# Designing a minibinder against a Burkholderiales DUF427 protein

The target is a DUF427 domain-containing protein from Burkholderiales.

Target sequence: MKAIWNGAVLADSDDIVVVGGDQYFPEAALQRTHTSFSNHRSSSERGQAHYLSLFVNGEFNADAVWFYPEPAEEYPELKGRVAFWKGVQIVD

Starting minibinder: SVKEEFWKILEKQGERAENNKGFLITVMEAMSKASPEKKMSIYEQFKSSSIGFIKEVAEVLKKEIEEQ

In silico complex, binder last:
Amino acid sequence: MKAIWNGAVLADSDDIVVVGGDQYFPEAALQRTHTSFSNHRSSSERGQAHYLSLFVNGEFNADAVWFYPEPAEEYPELKGRVAFWKGVQIVD
Amino acid sequence: SVKEEFWKILEKQGERAENNKGFLITVMEAMSKASPEKKMSIYEQFKSSSIGFIKEVAEVLKKEIEEQ
Repeated sequence: MKAIWNGAVLADSDDIVVVGGDQYFPEAALQRTHTSFSNHRSSSERGQAHYLSLFVNGEFNADAVWFYPEPAEEYPELKGRVAFWKGVQIVD
Repeated sequence: SVKEEFWKILEKQGERAENNKGFLITVMEAMSKASPEKKMSIYEQFKSSSIGFIKEVAEVLKKEIEEQ
């Protein structure tokens, strides 16, 4: 599967975990030169989400990537993975 | 220089510095290829962000645009 935004492949992997309808890519597959760390946080049953912003082809997309550095005990499969929102497309 | 300004910003980032260095290289590359209008668009997008690191980068971009 590929995560694509504004003409760039942000991640490409066959090793995908699906939780709650969200596709989780290995963090090693993330193209980090497009990303910067954000100080935004959110909390849910999955744990505390941390965020990255995107910059692709001159366009900025704040907090478009989330991950769990320490996922909740019930979600160990989320550790070391990233997910996407805010217009990032997931394609095969 | 833009490199010196970015280095000062990165020194504040700690563990995030390596990732954010790659990001800044991507931003510099986009700025070097951009029209004056696109350079201003990138600056305005960064300036309006609530993310502290991005706001600091915006100030460096402003100086670069003013040198045009």

All structures and changes in binding described here are computed rather than measured, and reflect how a structure prediction model rates each variant's interface.

## G52P

With G52P, in the binder's fourth helix, predicted affinity rises. Gly52 makes no consistent contact with the target, whereas the proline ring rests against Asn39 in a target loop. Proline also restricts the backbone and is well tolerated at the start of a helix, so it may steady this segment as well as adding a contact. This becomes the working design.

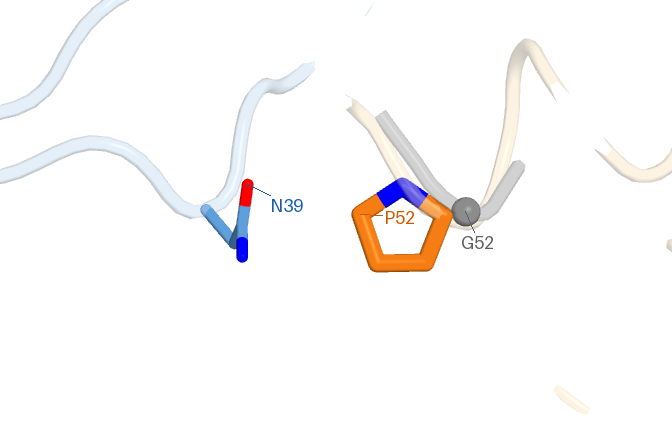
G52P beside target Asn39, with the old side chain in gray, the new one in orange and the target's residues in blue. The close-ups each come from a single predicted structure, whose polar contacts are dashed; some don't hold up in repeat predictions, and the text doesn't count them.

## F46L

F46L, in the binder's third helix, makes predicted binding much weaker. Phe46 lies against two aromatic residues on a target strand, Phe55 and Phe60, and with leucine the model cannot place the binder reliably. Leucine is still hydrophobic, but it probably cannot replace a broad, flat ring in this cluster. Phe46 stays.

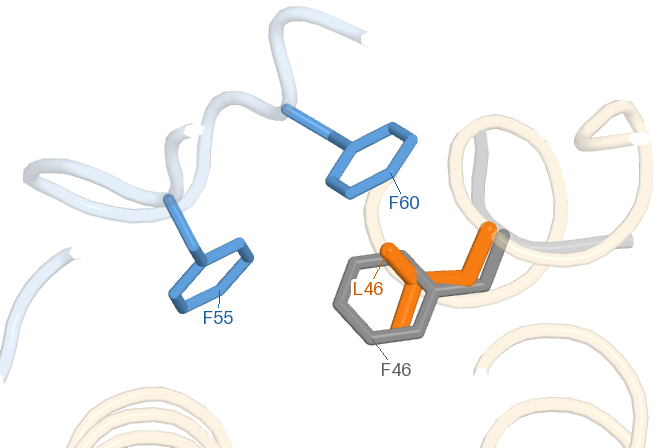
F46L with target Phe55 and Phe60.

## A30S

The A30S change in the second helix leaves predicted affinity essentially unchanged. Alanine and serine both touch target Phe55, and the hydroxyl finds no hydrogen bond across the interface. Either small side chain seems to fit, and the working design keeps alanine.

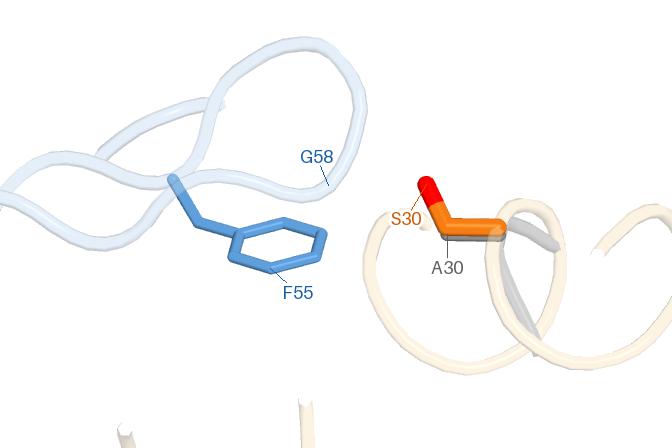
A30S near target Phe55 and Gly58.

## F23M

The design carrying F23M is predicted to bind far more weakly. From the binder's second helix, Phe23 bridges Thr35 and Ser36 on one target strand and Phe55 on another. Methionine leaves the docking uncertain, presumably because a slender, flexible chain covers this patch less well than a rigid ring. The change is dropped.

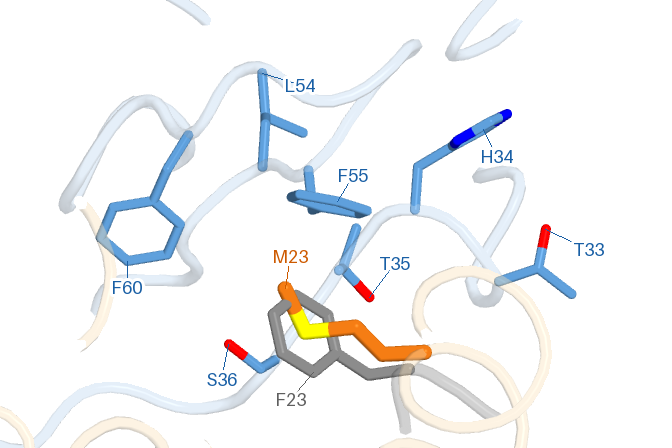
F23M among target residues including Thr35, Ser36 and Phe55.

## R16F

With R16F, also in the second helix, the modelled interface deteriorates sharply. Arg16 leans on target Phe37 while carrying a positive charge close to target Arg41. Phenylalanine removes that pairing of like charges and still touches Phe37, but one turn along the helix, binder Asn19 loses both its hydrogen bond and its packing with target Arg32. The bulky hydrophobic ring may shift this end of the helix enough to outweigh any electrostatic relief. The change is not kept.

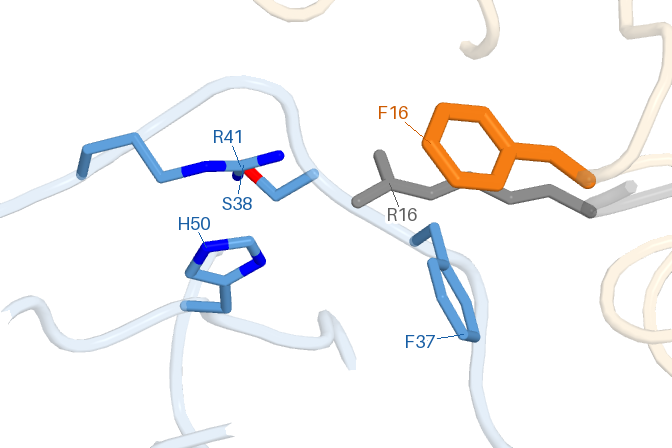
R16F with target Phe37, Ser38, Arg41 and His50.

## T26L

Predicted affinity falls steeply with T26L. In the working design, Thr26 of the second helix hydrogen-bonds to the backbone of target Thr33 and touches target Phe55. Leucine has no hydroxyl for that bond and settles against target Thr33 and His34 instead, while binder Phe23 picks up a contact with target Phe60. The new packing apparently does not repay the loss of a well-placed polar anchor, and threonine remains.

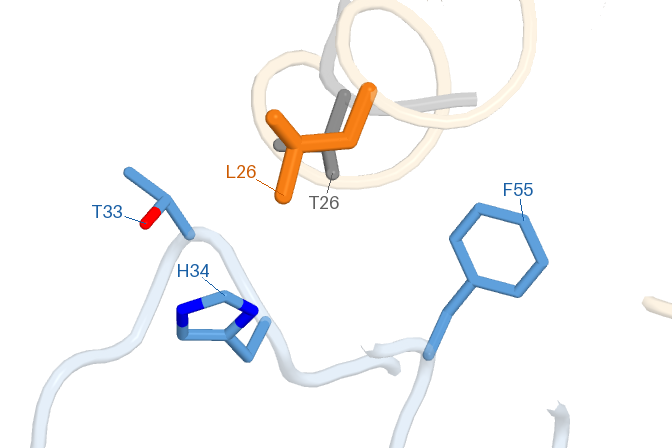
T26L with target Thr33, His34 and Phe55.

## G22S, V27I and Q45Y

Together, G22S, V27I and Q45Y give much weaker predicted binding. In the binder's second helix, Gly22 only grazes target Thr33 and Val27 sits against target Phe55. In the third, Gln45 lies along target Phe60 and hydrogen-bonds to the backbone of Gly58 and Phe60.

The variant has no dependable binding geometry. All three side chains grow, which could crowd the interface, and tyrosine is unlikely to reproduce the bonds of the glutamine amide. Their effects cannot be separated, and none is carried forward.

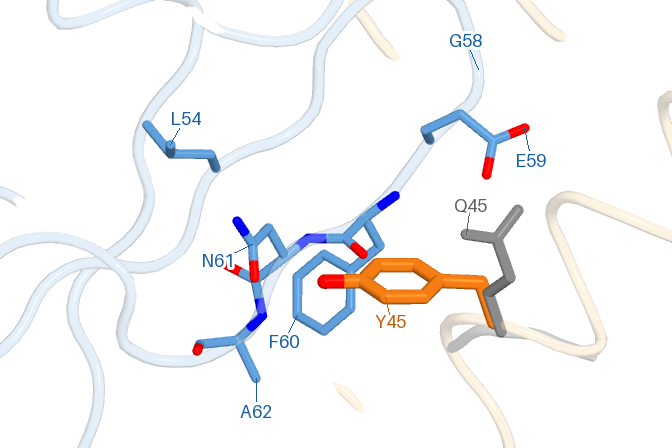
Q45Y near target Gly58, Glu59 and Phe60, with the variant laid onto the earlier design's pose.

## S49G, I51E and F53I

The combination of S49G, I51E and F53I is far inferior by the score. Ser49 and Ile51 belong to the loop before the binder's fourth helix, the first brushing target Phe60 and the second resting on target Ser38. Phe53, within that helix, covers target Ser36.

After the changes, the model finds no convincing arrangement of the complex. A looser loop, a charge at a nonpolar contact and the loss of a ring could each contribute. The working design is unchanged.

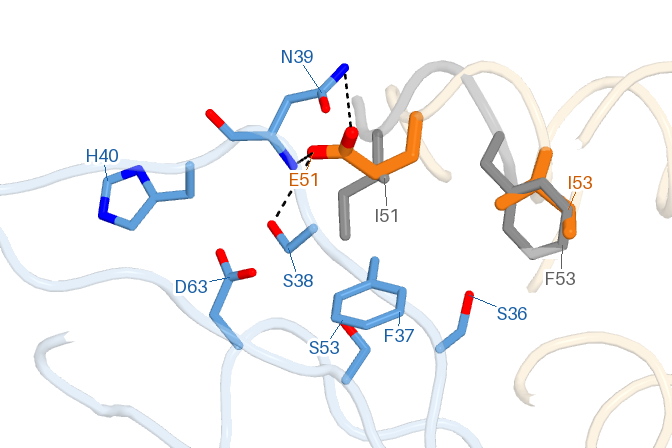
I51E and F53I beside target Ser36, Phe37, Ser38 and Asn39.

## K38Q, I42R and I51N

Predicted binding weakens greatly when K38Q, I42R and I51N are made together. From the binder's third helix, Lys38 forms a salt bridge with target Glu59, and Ile42 fits against target Phe55 and Gly58. Binder Ile51 supplies the loop contact with target Ser38.

The binder's position is again unresolved. The set removes the charge needed for the salt bridge and replaces two hydrophobic contact residues with a charged and a polar one, so there are several plausible causes. All three changes are discarded.

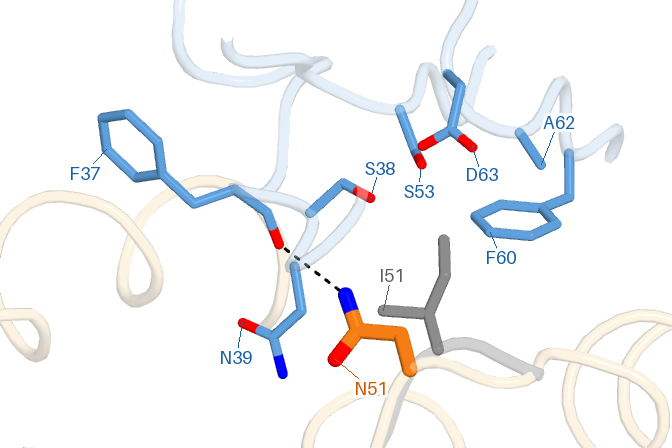
I51N with nearby target residues including Phe37, Ser38 and Asn39.

## F53D

On its own, F53D lowers predicted affinity drastically. The binder's Phe53 ring normally lies over target Ser36, and with aspartate no trustworthy complex emerges. A short, charged side chain offers little packing surface and is costly to shield from water, which may explain the result. Phenylalanine is retained.

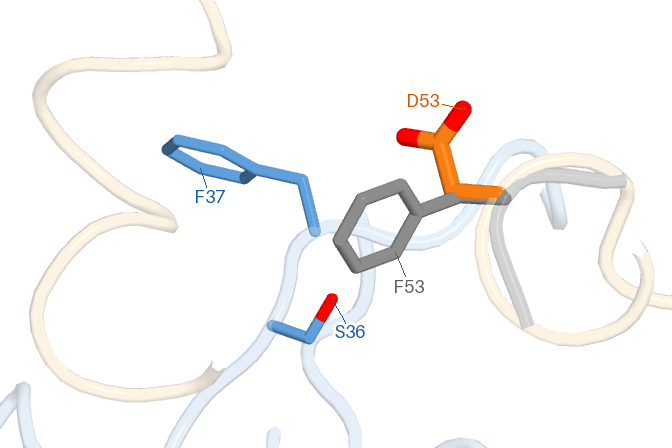
F53D with target Ser36 and Phe37.

## K38R

The K38R design is predicted to bind more weakly. Besides its salt bridge to target Glu59, binder Lys38 touches target Gly58 and hydrogen-bonds to its backbone. Arginine gives up these contacts for a hydrogen bond to the backbone of target Asn57. The charge is the same, so the reach and shape of lysine seem better matched to Glu59. Lys38 stays.

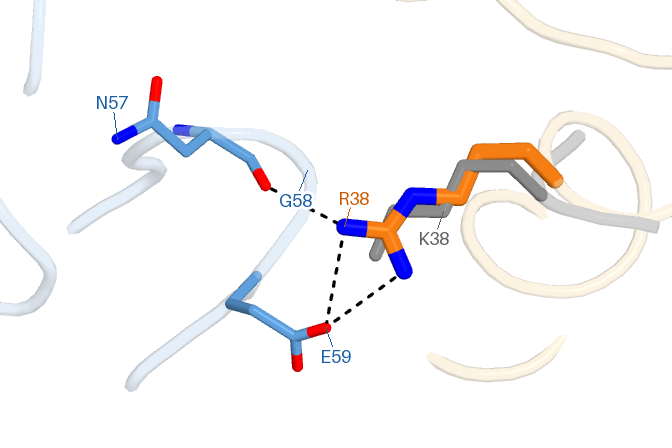
K38R with target Asn57, Gly58 and Glu59.

## F53Y

F53Y causes a large fall in predicted affinity. Where binder Phe53 sits firmly on target Ser36, tyrosine makes only glancing contact with Ser36 and Phe37, and binder Asn20 loses its own packing against Ser36. The added hydroxyl may keep the ring from seating properly. Taken with the aspartate result, this suggests a preference for a fully nonpolar ring, and Phe53 is kept.

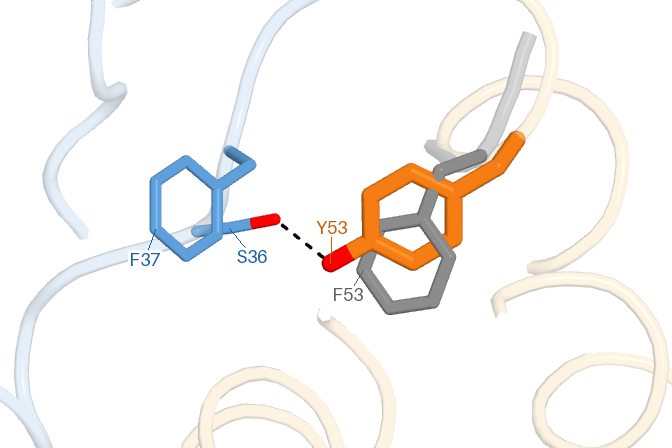
F53Y with target Ser36 and Phe37.

## K3R, F6M and N19H

With K3R, F6M and N19H, the modelled interface improves. Positions 3 and 6, in the binder's first helix, have no lasting contact with the target before or after. In the second helix, His19 preserves Asn19's packing against target Arg32 and Phe37, and its hydrogen bonds to target Thr35, including the one to the backbone. The hydrogen bond to Arg32 disappears, as does that between binder Lys38 and target Gly58.

The contacts alone do not explain the gain. Histidine may help by offering a flat ring that can still hydrogen-bond, but indirect effects from the first helix cannot be excluded. All three changes enter the working design.

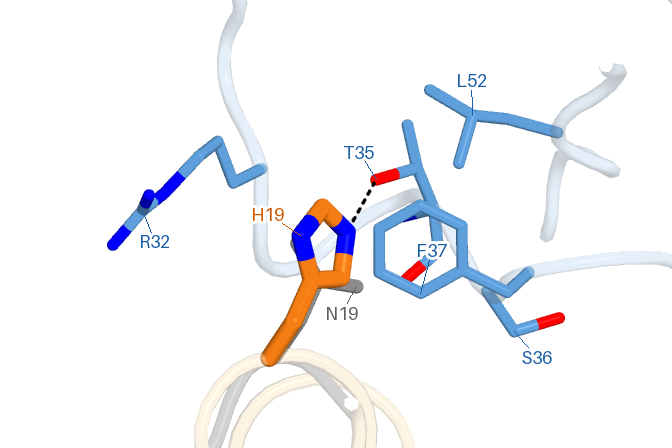
N19H with target residues including Arg32, Thr35 and Phe37.

## N20L, T26S and I51A

The design with N20L, T26S and I51A is predicted to bind much more weakly. In the binder's second helix, Leu20 touches target Ser36 and Phe37 but cannot make Asn20's hydrogen bond to the Phe37 backbone. Ser26 keeps the bond to the target Thr33 backbone, though it loses threonine's contact with Phe55. In the binder loop, Ala51 gives up target Ser38 and only skims Phe37 and Asn39.

Binder Pro52 and Phe53 also come away from target Asn39 and Ser36, although binder Lys38 regains its bond to Gly58. The side of the interface along target residues 36 to 39 appears to loosen, but no single change can be blamed. None is adopted.

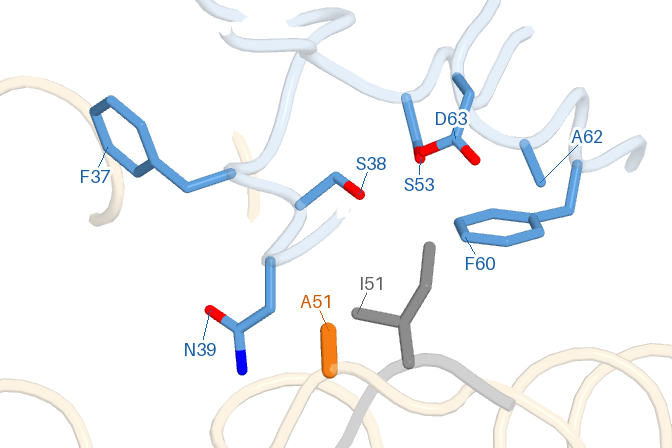
I51A near target Phe37, Ser38 and Asn39.

## F46W

Predicted binding is far weaker with F46W. Tryptophan keeps binder position 46 aromatic, yet the model no longer settles on a docked structure. Its double ring is probably too large for the space that phenylalanine fills against target Phe55 and Phe60, so the working design keeps Phe46.

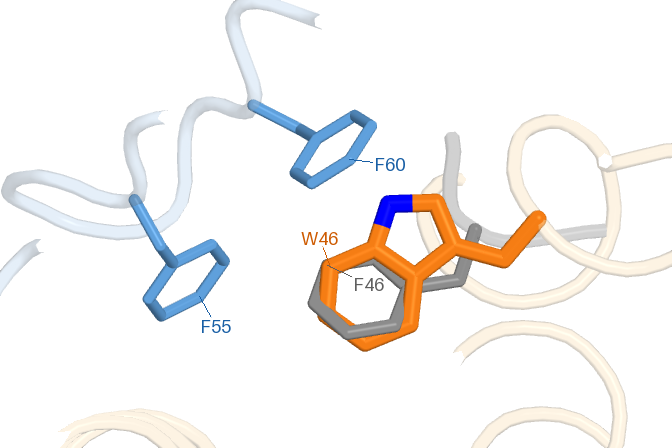
F46W with target Phe55 and Phe60.

## F46I

Under F46I, the modelled interface deteriorates severely. The binder's ring contact with target Phe55 and Phe60 is replaced by a branched aliphatic group, and the placement becomes unreliable. With leucine, tryptophan and isoleucine all faring poorly, the site seems to need both the size and the flatness of phenylalanine, which stays.

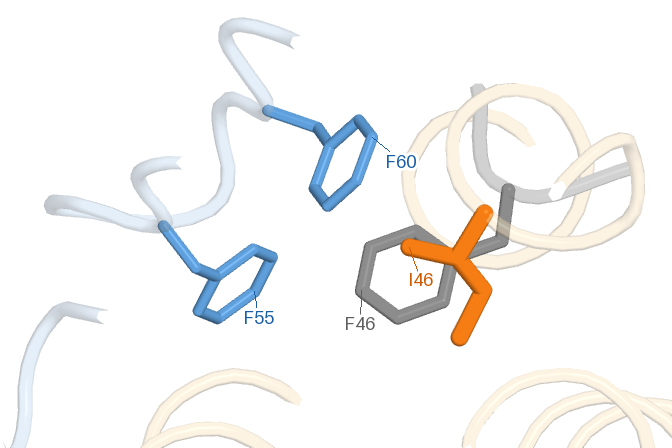
F46I with target Phe55 and Phe60.

## R16H

R16H raises predicted affinity. Binder His16 keeps the contact with target Phe37 and, being mostly neutral, avoids placing a positive charge near target Arg41. Charge removal cannot be the whole explanation, because phenylalanine also achieved it. Histidine is smaller and more polar, and here binder residue 19 stays against target Arg32, so it may relieve the repulsion without disturbing the helix. Residue 19 is now also histidine, which makes the comparison imperfect. The change is kept.

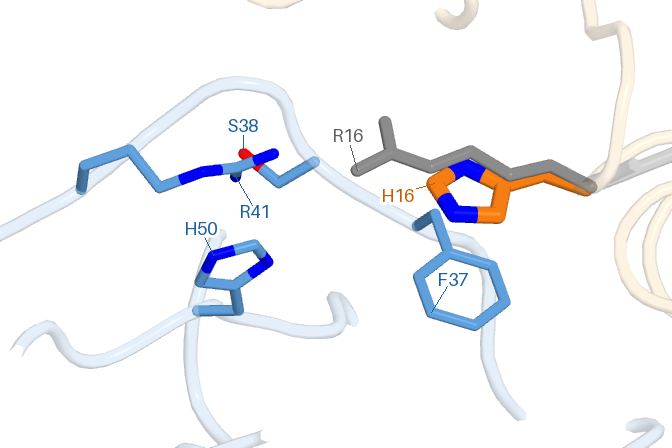
R16H with target Phe37, Ser38, Arg41 and His50.

## The resulting design

The best design of the run carries K3R, F6M, R16H, N19H and G52P. It is predicted to bind far more tightly than the starting minibinder, and its interface is modelled with confidence.

Final sequence: SVREEMWKILEKQGEHAEHNKGFLITVMEAMSKASPEKKMSIYEQFKSSSIPFIKEVAEVLKKEIEEQ

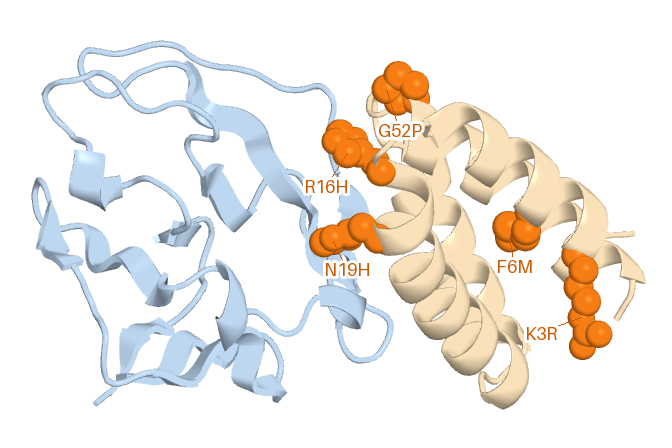
The whole final complex, with the target in pale blue, the binder in pale orange and the side chains that differ from the start as orange spheres.

## What this target wants from a binder

The predictions favor a closely fitted hydrophobic core over target Phe55 and Phe60. Binder Phe23 and Phe46 carry it, supported by Val27, Ile42, Ile54 and a small residue at position 30, while Phe53 covers target Ser36. Every replacement tried for these three phenylalanines sharply weakens predicted binding, even by another hydrophobic or aromatic residue.

Around that core, the favored designs hydrogen-bond to the target's exposed backbone: binder His19 to Thr35, Asn20 to Phe37, Thr26 to Thr33, and Gln45 to Gly58 and Phe60. Among these, the cost of a nonpolar replacement is isolated only at position 26. Lysine is preferred to arginine at binder position 38, where it reaches target Glu59.

At the margins, the predictions favor histidine at binder position 16, beside target Phe37 and Arg41, and proline at 52, against target Asn39. Ile51 is worth keeping against target Ser38, although it was only ever changed alongside other residues. The choices to avoid are resizing the core rings, adding polarity at position 53, placing a bulky hydrophobe at 16 or 26, and giving up a backbone hydrogen bond for packing alone.